The target is a DUF3892 domain-containing protein from Aquabacterium sp.

Target sequence: MSSYLVTEVSWSTHKSRVERIKWAPIAAPINGTVFDGELQVADVNDALAALARGDDVYARRYVDDPQVTPTRLRRVVNKQGHEVLESAEPSHPLTDLPEF

Starting antibody Fv, numbered sequentially along each chain: VH: QVQLQQSGGGLVQPGGSMKIFCAASGFSFSTNSADWVRQSPEKGLEWVAEISSDGLYGETYYAESVKGRFTITRDDSKSRMSLQMNSLRAEDTGIYYCSGKKDGLYYWGQGTTVTVSS VL: DIQLTQTPLSLPVSLGDQASISCRSSQSYSKGGRKIKIHWYLQKPGQSPKLLIYKTSNRVSGVPDRFSGSGSGTDFTLKISSVEAEDLGVYFCSQNLSPLTFGGGTKLEIK

Backbone model:
């Protein structure tokens, strides 16, 4: 089981869906984030595949508070039967991440 | 180095059909969404159609003014995006650009002129 | 659709002048809660648009630092601190929140 941290997202024009991500593996999501690999640009499907195999995927929180943990992400099936990446915490949506 | 090379275009009568093409190098349509944008003196730059990446299921979107008449497709084995234009009207006349976003930057082809005139 | 209104339509200058081009959007957020960000292009005669500034204020590599972009909400500005001959042409602003839309253009030309 692996954990990943998403630092930035790239959005589709239509339906405001995440298309691409910048992410890296992390050693632990506790009391800060230590990358266990290099940041890479990847398709959203890589995050969805990670979640499907039981890995954890988080979104970085950009706050000056050392006690904040990153936001958990989840795989959701939309009305069209397509898998989408979504924040598991409604108060911390993916729109909080920087865009690239 | 990203390059988008366009081909096709020319003169066509109203009601006619035409297909235009965009060939990519250094850019993959399977991982990056791409668009057609047209330019005319009357309307300026106007979005026409988009085809999304495989991560977004290759979904297609059209401007209301072309919906039902235009079809965007891609052939990943040829690194090519196409726009089939049917039932052409005088107001479809313009310079057509393919455009794509990669790593936060936007790239444009050189443009293809489509003239719809009797 | 998000409308972008550029002013002025024509901006006559002398070389060395400062130039300022405005782009106003019809809304500050998309339906999905994303903030509007403006991209700026220069189009020279017979050429396709060429990206200068992305995400409101970021210069593309190789674009001179006399170009700067700023703004937030619905009001965005491109500034050229000292106009050079190679800067002449038509400037467009754009946004990519469903669907792509473009400003009407601003022609930067010699007095």
């Amino acid at each position: 089981m692996s954990s990943y941290l998403v630092t930035e997202v790239s959005w589709s024009t239509h339906k405001s869906r995440v298309e691409r991500i910048k992410w890296a593996p992390i050693a632990a999501p506790i009391n800060g984030t230590v990358f266990d690999g290099e940041l890479q640009v990847a398709d959203v499907n890589d995050a969805l595949a990670a979640l499907a195999r039981g890995d954890d995927v988080y979104a970085r929180r950009y706050v000056d508070d050392p006690q904040v943990t990153p936001t958990r992400l989840r795989r959701v099936v939309n009305k069209q039967g397509h898998e989408v990446l979504e924040s598991a915490e409604p108060s911390h949506p993916l729109t909080d991440l920087p865009e690239f | 180095q990203v390059q988008l090379q366009q081909s096709g275009g020319g003169l066509v009568q109203p009601g006619g059909s035409m297909k235009i093409f965009c060939a990519a190098s250094g850019f993959s349509f399977s991982t990056n969404s791409a668009d057609w944008v047209r330019q005319s003196p009357e309307k300026g730059l106007e979005w026409v159609a988009e085809i999304s990446s495989d991560g977004l299921y290759g979904e297609t979107y059209y401007a209301e003014s072309v919906k039902g008449r235009f079809t965007i497709t891609r052939d990943d084995s040829k690194s090519r995006m196409s726009l089939q234009m049917n039932s052409l009207r005088a107001e479809d006349t313009g310079i057509y650009y393919c455009s794509g976003k990669k790593d936060g930057l936007y790239y444009w082809g050189q443009g293809t002129t489509v003239t719809v005139s009797s | 659709d998000i409308q972008l209104t550029q002013t002025p339509l024509s901006l006559p200058v002398s070389l060395g002048d400062q130039a300022s081009i405005s782009c106003r959007s019809s809304q500050s957020y998309s339906k999905g809660g994303r903030k509007i960000k403006i991209h700026w292009y220069l189009q020279k005669p017979g050429q396709s648009p060429k990206l200068l500034i992305y995400k409101t204020s970021n210069r593309v590599s190789g674009v001179p630092d006399r170009f700067s972009g700023s703004g937030s909400g619905t009001d965005f500005t491109l500034k050229i601190s000292s106009v050079e001959a190679e800067d002449l042409g038509v400037y467009f602003c754009s946004q990519n929140l469903s669907p792509l839309t473009f400003g009407g253009g601003t022609k930067l030309e010699i007095k």

Nothing here is measured: all structures and effects on binding are computed.

Introducing heavy-chain T31→F, L56→R and G104→H with light-chain L100→H sharply lowers predicted affinity. The candidate has no reliable pose, so explanations are tentative. In the parent, the best design so far, heavy-chain L56 in CDR-H2 rests against target S12, R17 and E19, where arginine might be repelled by R17. The other replaced residues only graze the target.

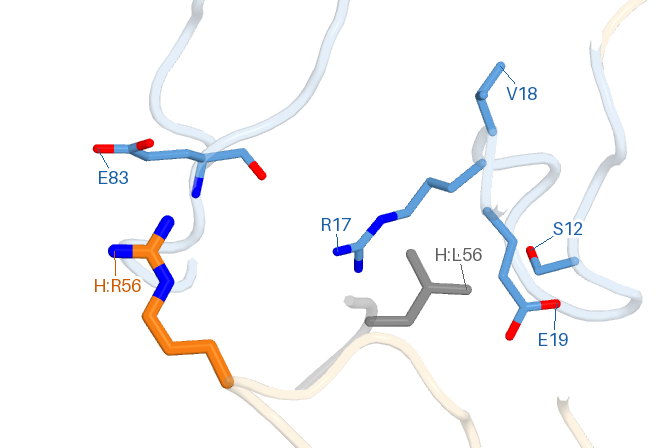
Heavy-chain L56→R, laid onto the parent's pose near target S12, R17 and E19, with the old side chain gray, the new one orange and target residues blue. Throughout, dashed lines are the polar contacts of just the one model drawn; a bond that most other predictions lack is treated as absent in the text.

The next candidate combines heavy-chain T31→K, S33→Y and Y57→F with light-chain P99→Q. Its predicted hold on the target is much looser, with no dependable pose. Heavy-chain S33 in CDR-H1 hydrogen-bonds to target E19, and tyrosine may be too large there. Phenylalanine lacks the hydroxyl that likely links heavy-chain Y57 to the target's E83 backbone.

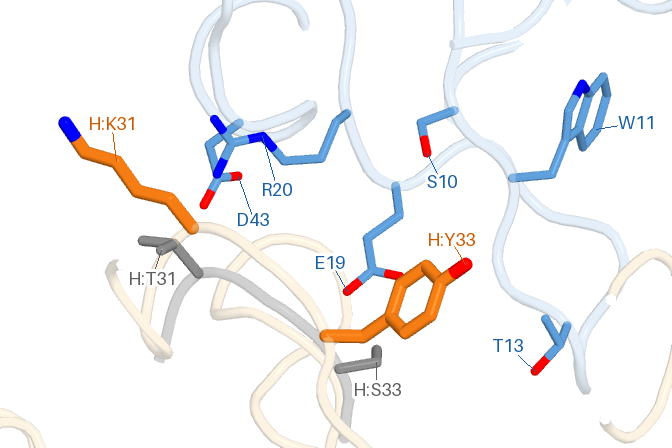
Heavy-chain S33→Y and T31→K near target E19, R20 and D43.

If heavy-chain Y57→Q and D103→S are applied, binding is expected to fall steeply. Again the pose is uncertain. D103 in CDR-H3 only skims target R20, V41 and F100, so the likelier cost is losing the tyrosine ring that lies against target H82.

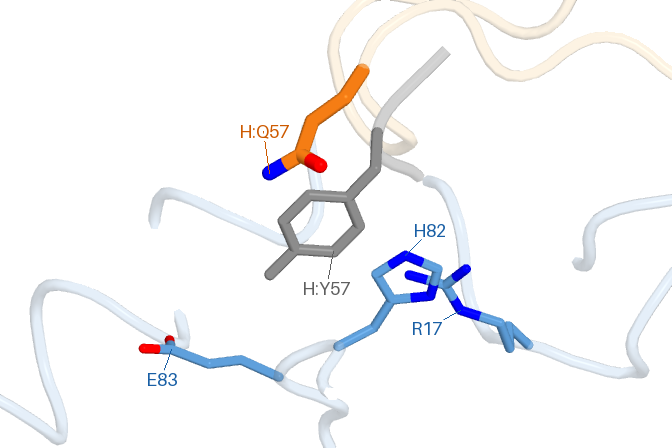
Heavy-chain Y57→Q near target H82 and E83.

Introducing heavy-chain T31→S and G104→S with light-chain Y29→P and L100→I raises predicted affinity, and this candidate becomes the parent. Heavy-chain S104 settles against target F100, which glycine hardly reached, and light-chain S98 gains a hydrogen bond to target H14. Heavy-chain S31 and light-chain I100 remain marginal contacts, and light-chain P29 makes no lasting one. No replacement can be credited alone.

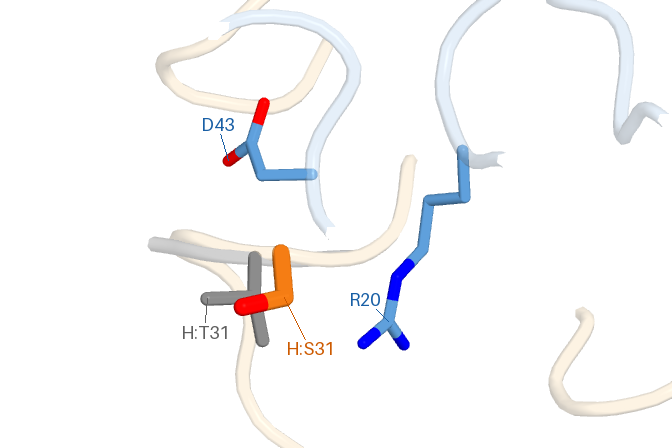
Heavy-chain T31→S near target R20 and D43.

With heavy-chain G55→D and light-chain I100→S, the modelled hold is far looser. The CDR-H2 glycine only brushes target D43, V44 and N45. Aspartate hydrogen-bonds to N45 but presses its negative charge against D43, which probably outweighs that bond. Light-chain position 100 grazes target T13 either way.

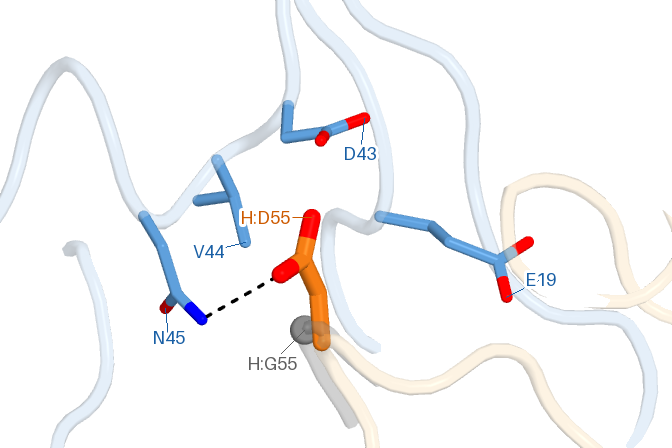
Heavy-chain G55→D near target D43, V44 and N45.

Apply light-chain G32→Y and N96→E, and predicted binding goes down. The CDR-L1 tyrosine lies against target K15 and S16, adding contact that glycine lacks. However, the CDR-L3 glutamate approaches the like-charged target E99, and heavy-chain K101 loses its hydrogen bond to target S10. Either may explain the decline.

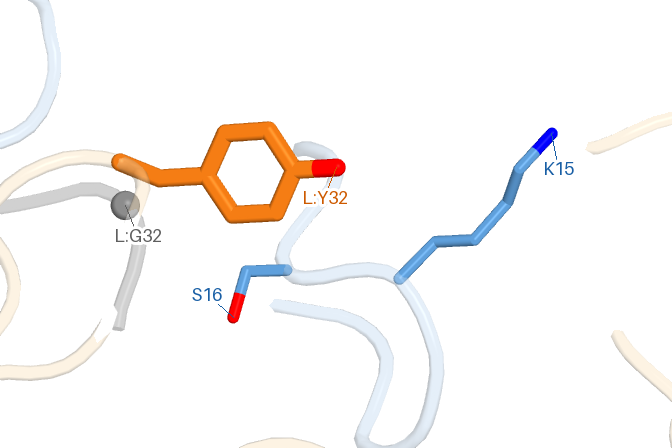
Light-chain G32→Y near target K15 and S16.

Introducing heavy-chain S30→R and light-chain G33→A keeps predicted affinity about level, and the parent stays. Both positions seem peripheral: neither serine nor arginine engages the target steadily, and alanine, like glycine, only brushes target T95.

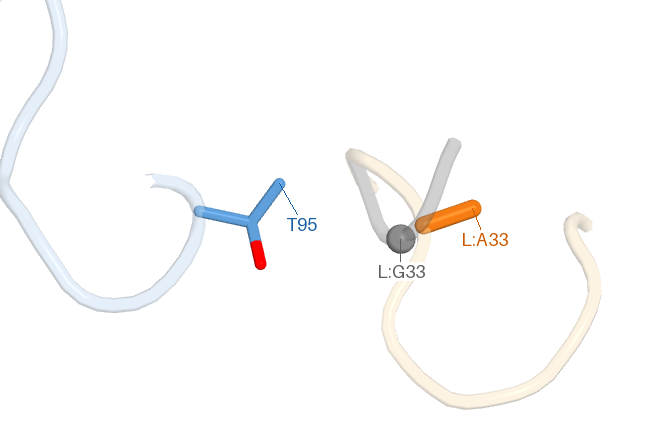
Light-chain G33→A near target T95.

Heavy-chain L56→F and Y57→H together give a much looser computed hold, and no trustworthy pose. Phenylalanine is bulkier than the leucine fitted against target S12, R17 and E19, while histidine may be too short to both cover target H82 and reach the E83 backbone.

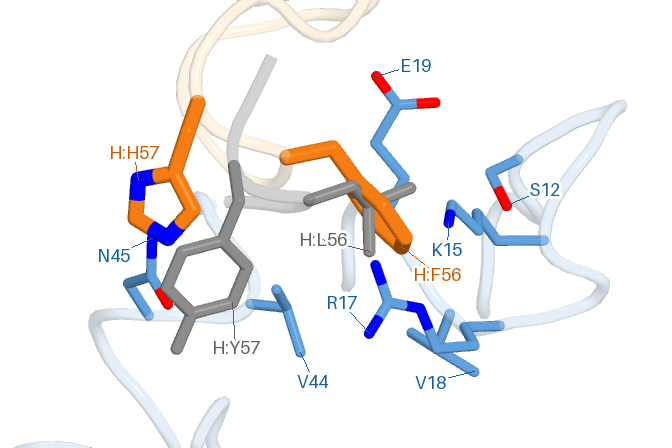
Heavy-chain L56→F and Y57→H near target S12, R17 and E19.

If heavy-chain K101→M and light-chain N96→D are applied, binding is predicted to drop sharply. The CDR-H3 lysine hydrogen-bonds to target S10 and the F100 backbone, whereas methionine has no amino group and makes only glancing contacts. The aspartate gains a salt bridge with target K15, but apparently this does not compensate.

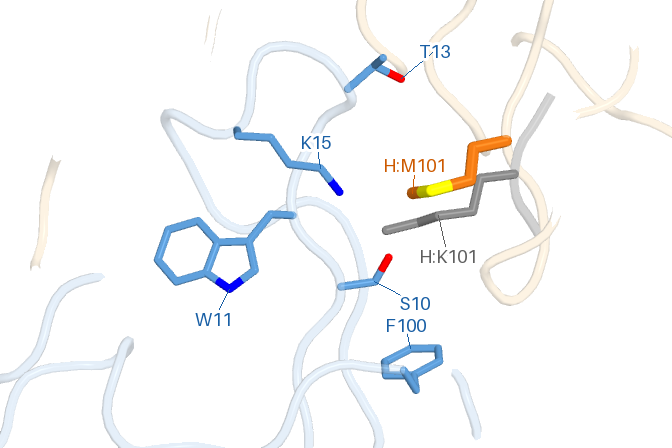
Heavy-chain K101→M near target S10, W11 and F100.

Introducing heavy-chain S31→R and Y57→N lowers predicted affinity. Arginine hydrogen-bonds to target R20 and the V41 backbone, but brings positive charge close to R20. Asparagine gives up the tyrosine's contacts with target H82 and E83. Heavy-chain S33 also loses its bond to target E19, suggesting a wider disturbance.

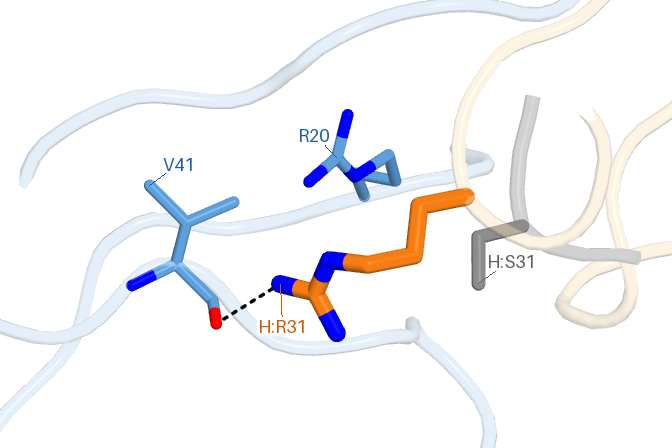
Heavy-chain S31→R near target R20 and V41.

Another candidate carries heavy-chain S30→G, E50→K and L56→F with light-chain S98→R. Its expected hold is far looser, and its pose is unresolved. Heavy-chain E50 in CDR-H2 hydrogen-bonds to target T13 and H14, so reversing its charge plausibly disrupts that site. Light-chain S98 sits against the same residues, where arginine may not fit.

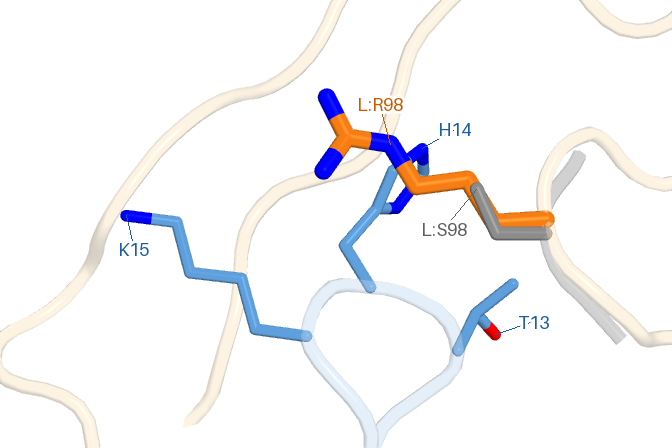
Light-chain S98→R, laid onto the parent's pose near target T13, H14 and K15.

With heavy-chain S31→L and light-chain S98→T, predicted binding goes down. The leucine's backbone gains a hydrogen bond to target R20. Threonine stays against target H14, trading serine's bond to that side chain for bonds to the T13 and H14 backbone. These contacts do not clearly explain the loss.

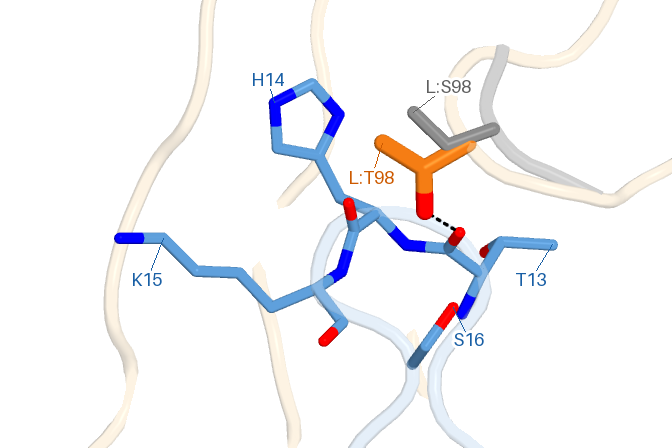
Light-chain S98→T near target T13 and H14.

Introducing light-chain G33→E and R34→K greatly lowers predicted affinity. In CDR-L1, R34 lies against target W11, hydrogen-bonds to the S12 backbone and forms a salt bridge with E99. Lysine keeps the W11 contact but neither polar link, suggesting that arginine's broad guanidinium group matters beyond its charge. Light-chain K37 pairs with target E99 instead, heavy-chain K101 loses target S10, and the new glutamate only skims target T95.

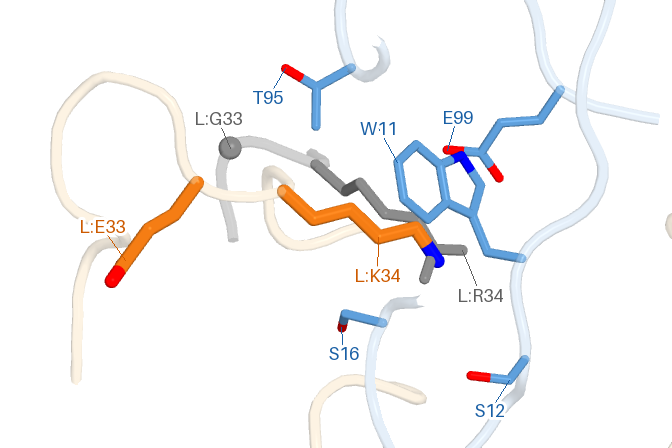
Light-chain R34→K and G33→E near target W11, S12 and E99.

Combining heavy-chain L56→F with light-chain G32→S, L97→I and S98→A leaves the modelled hold much looser. Phenylalanine extends its contacts to target K15 and V18, yet heavy-chain S33 and the S53 backbone lose hydrogen bonds to target E19, perhaps displaced by the ring. Alanine cannot keep serine's side-chain bond to target H14, and the other replacements make only faint contact.

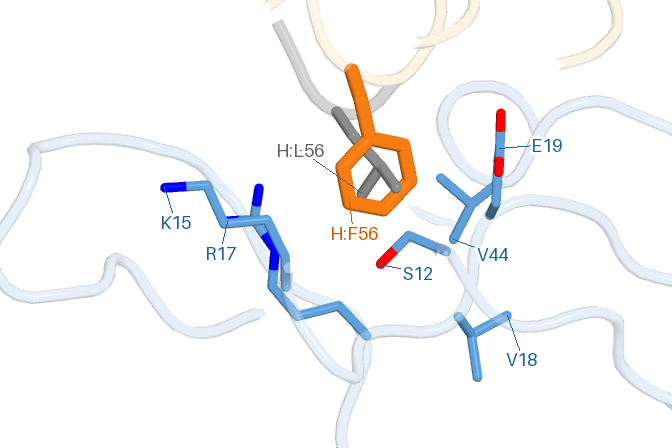
Heavy-chain L56→F near target K15, R17, V18 and E19.

If light-chain L97→V and P99→G are applied, predicted binding goes up, and both are carried forward. In CDR-L3, proline makes no lasting contact, while glycine forms a backbone-to-backbone hydrogen bond with target T13. Glycine's flexibility and free amide hydrogen may allow this, though valine, still just grazing T13, could contribute. Light-chain K37 gains a salt bridge with target E99, while light-chain S98 lets go of target H14.

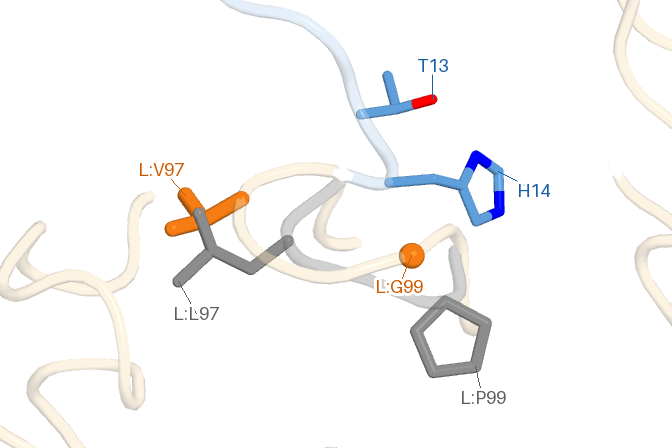
Light-chain P99→G and L97→V near target T13 and H14.

That candidate is the best overall, with a confidently modelled interface and far better predicted binding than the start. It carries heavy-chain T31→S and G104→S, and light-chain Y29→P, L97→V, P99→G and L100→I.

Final sequence: VH: QVQLQQSGGGLVQPGGSMKIFCAASGFSFSSNSADWVRQSPEKGLEWVAEISSDGLYGETYYAESVKGRFTITRDDSKSRMSLQMNSLRAEDTGIYYCSGKKDSLYYWGQGTTVTVSS VL: DIQLTQTPLSLPVSLGDQASISCRSSQSPSKGGRKIKIHWYLQKPGQSPKLLIYKTSNRVSGVPDRFSGSGSGTDFTLKISSVEAEDLGVYFCSQNVSGITFGGGTKLEIK

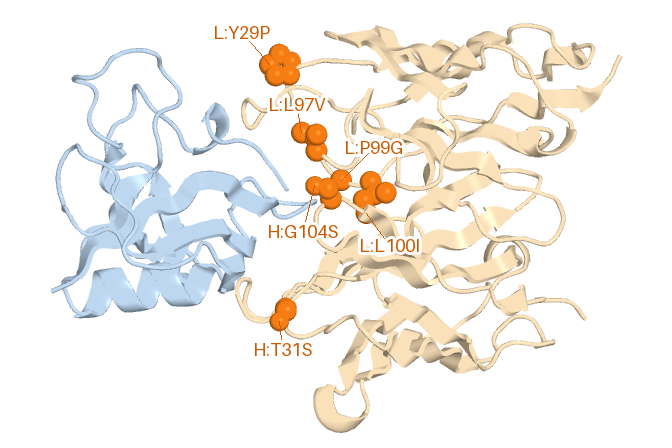
The final complex, with the target pale blue, the binder pale orange and side chains that differ from the start as orange spheres.

The predictions favor a close, largely polar fit along target S12 to R20, although no replacement is tested alone. Target E19 takes hydrogen bonds from small serines at heavy-chain 33 and 53, with leucine alongside at 56. Target T13 and H14 are held by acidic heavy-chain E50, aromatic heavy-chain W47 and Y61, and the backbone of light-chain G99. Heavy-chain E59 pairs with target R17, and heavy-chain Y57 supplies both ring and hydroxyl for target H82 and E83. Target E99 and F100 suit basic partners: arginine at light-chain 34, and lysines at light-chain 37 and 55 and heavy-chain 101.

The predictions argue against added bulk at heavy-chain 33 or 56, replacing heavy-chain Y57, acidic side chains beside target D43 or E99, and basic ones beside target R20. They favor small replacements at the edges that preserve the central hydrogen bonds over larger side chains that merely add contact.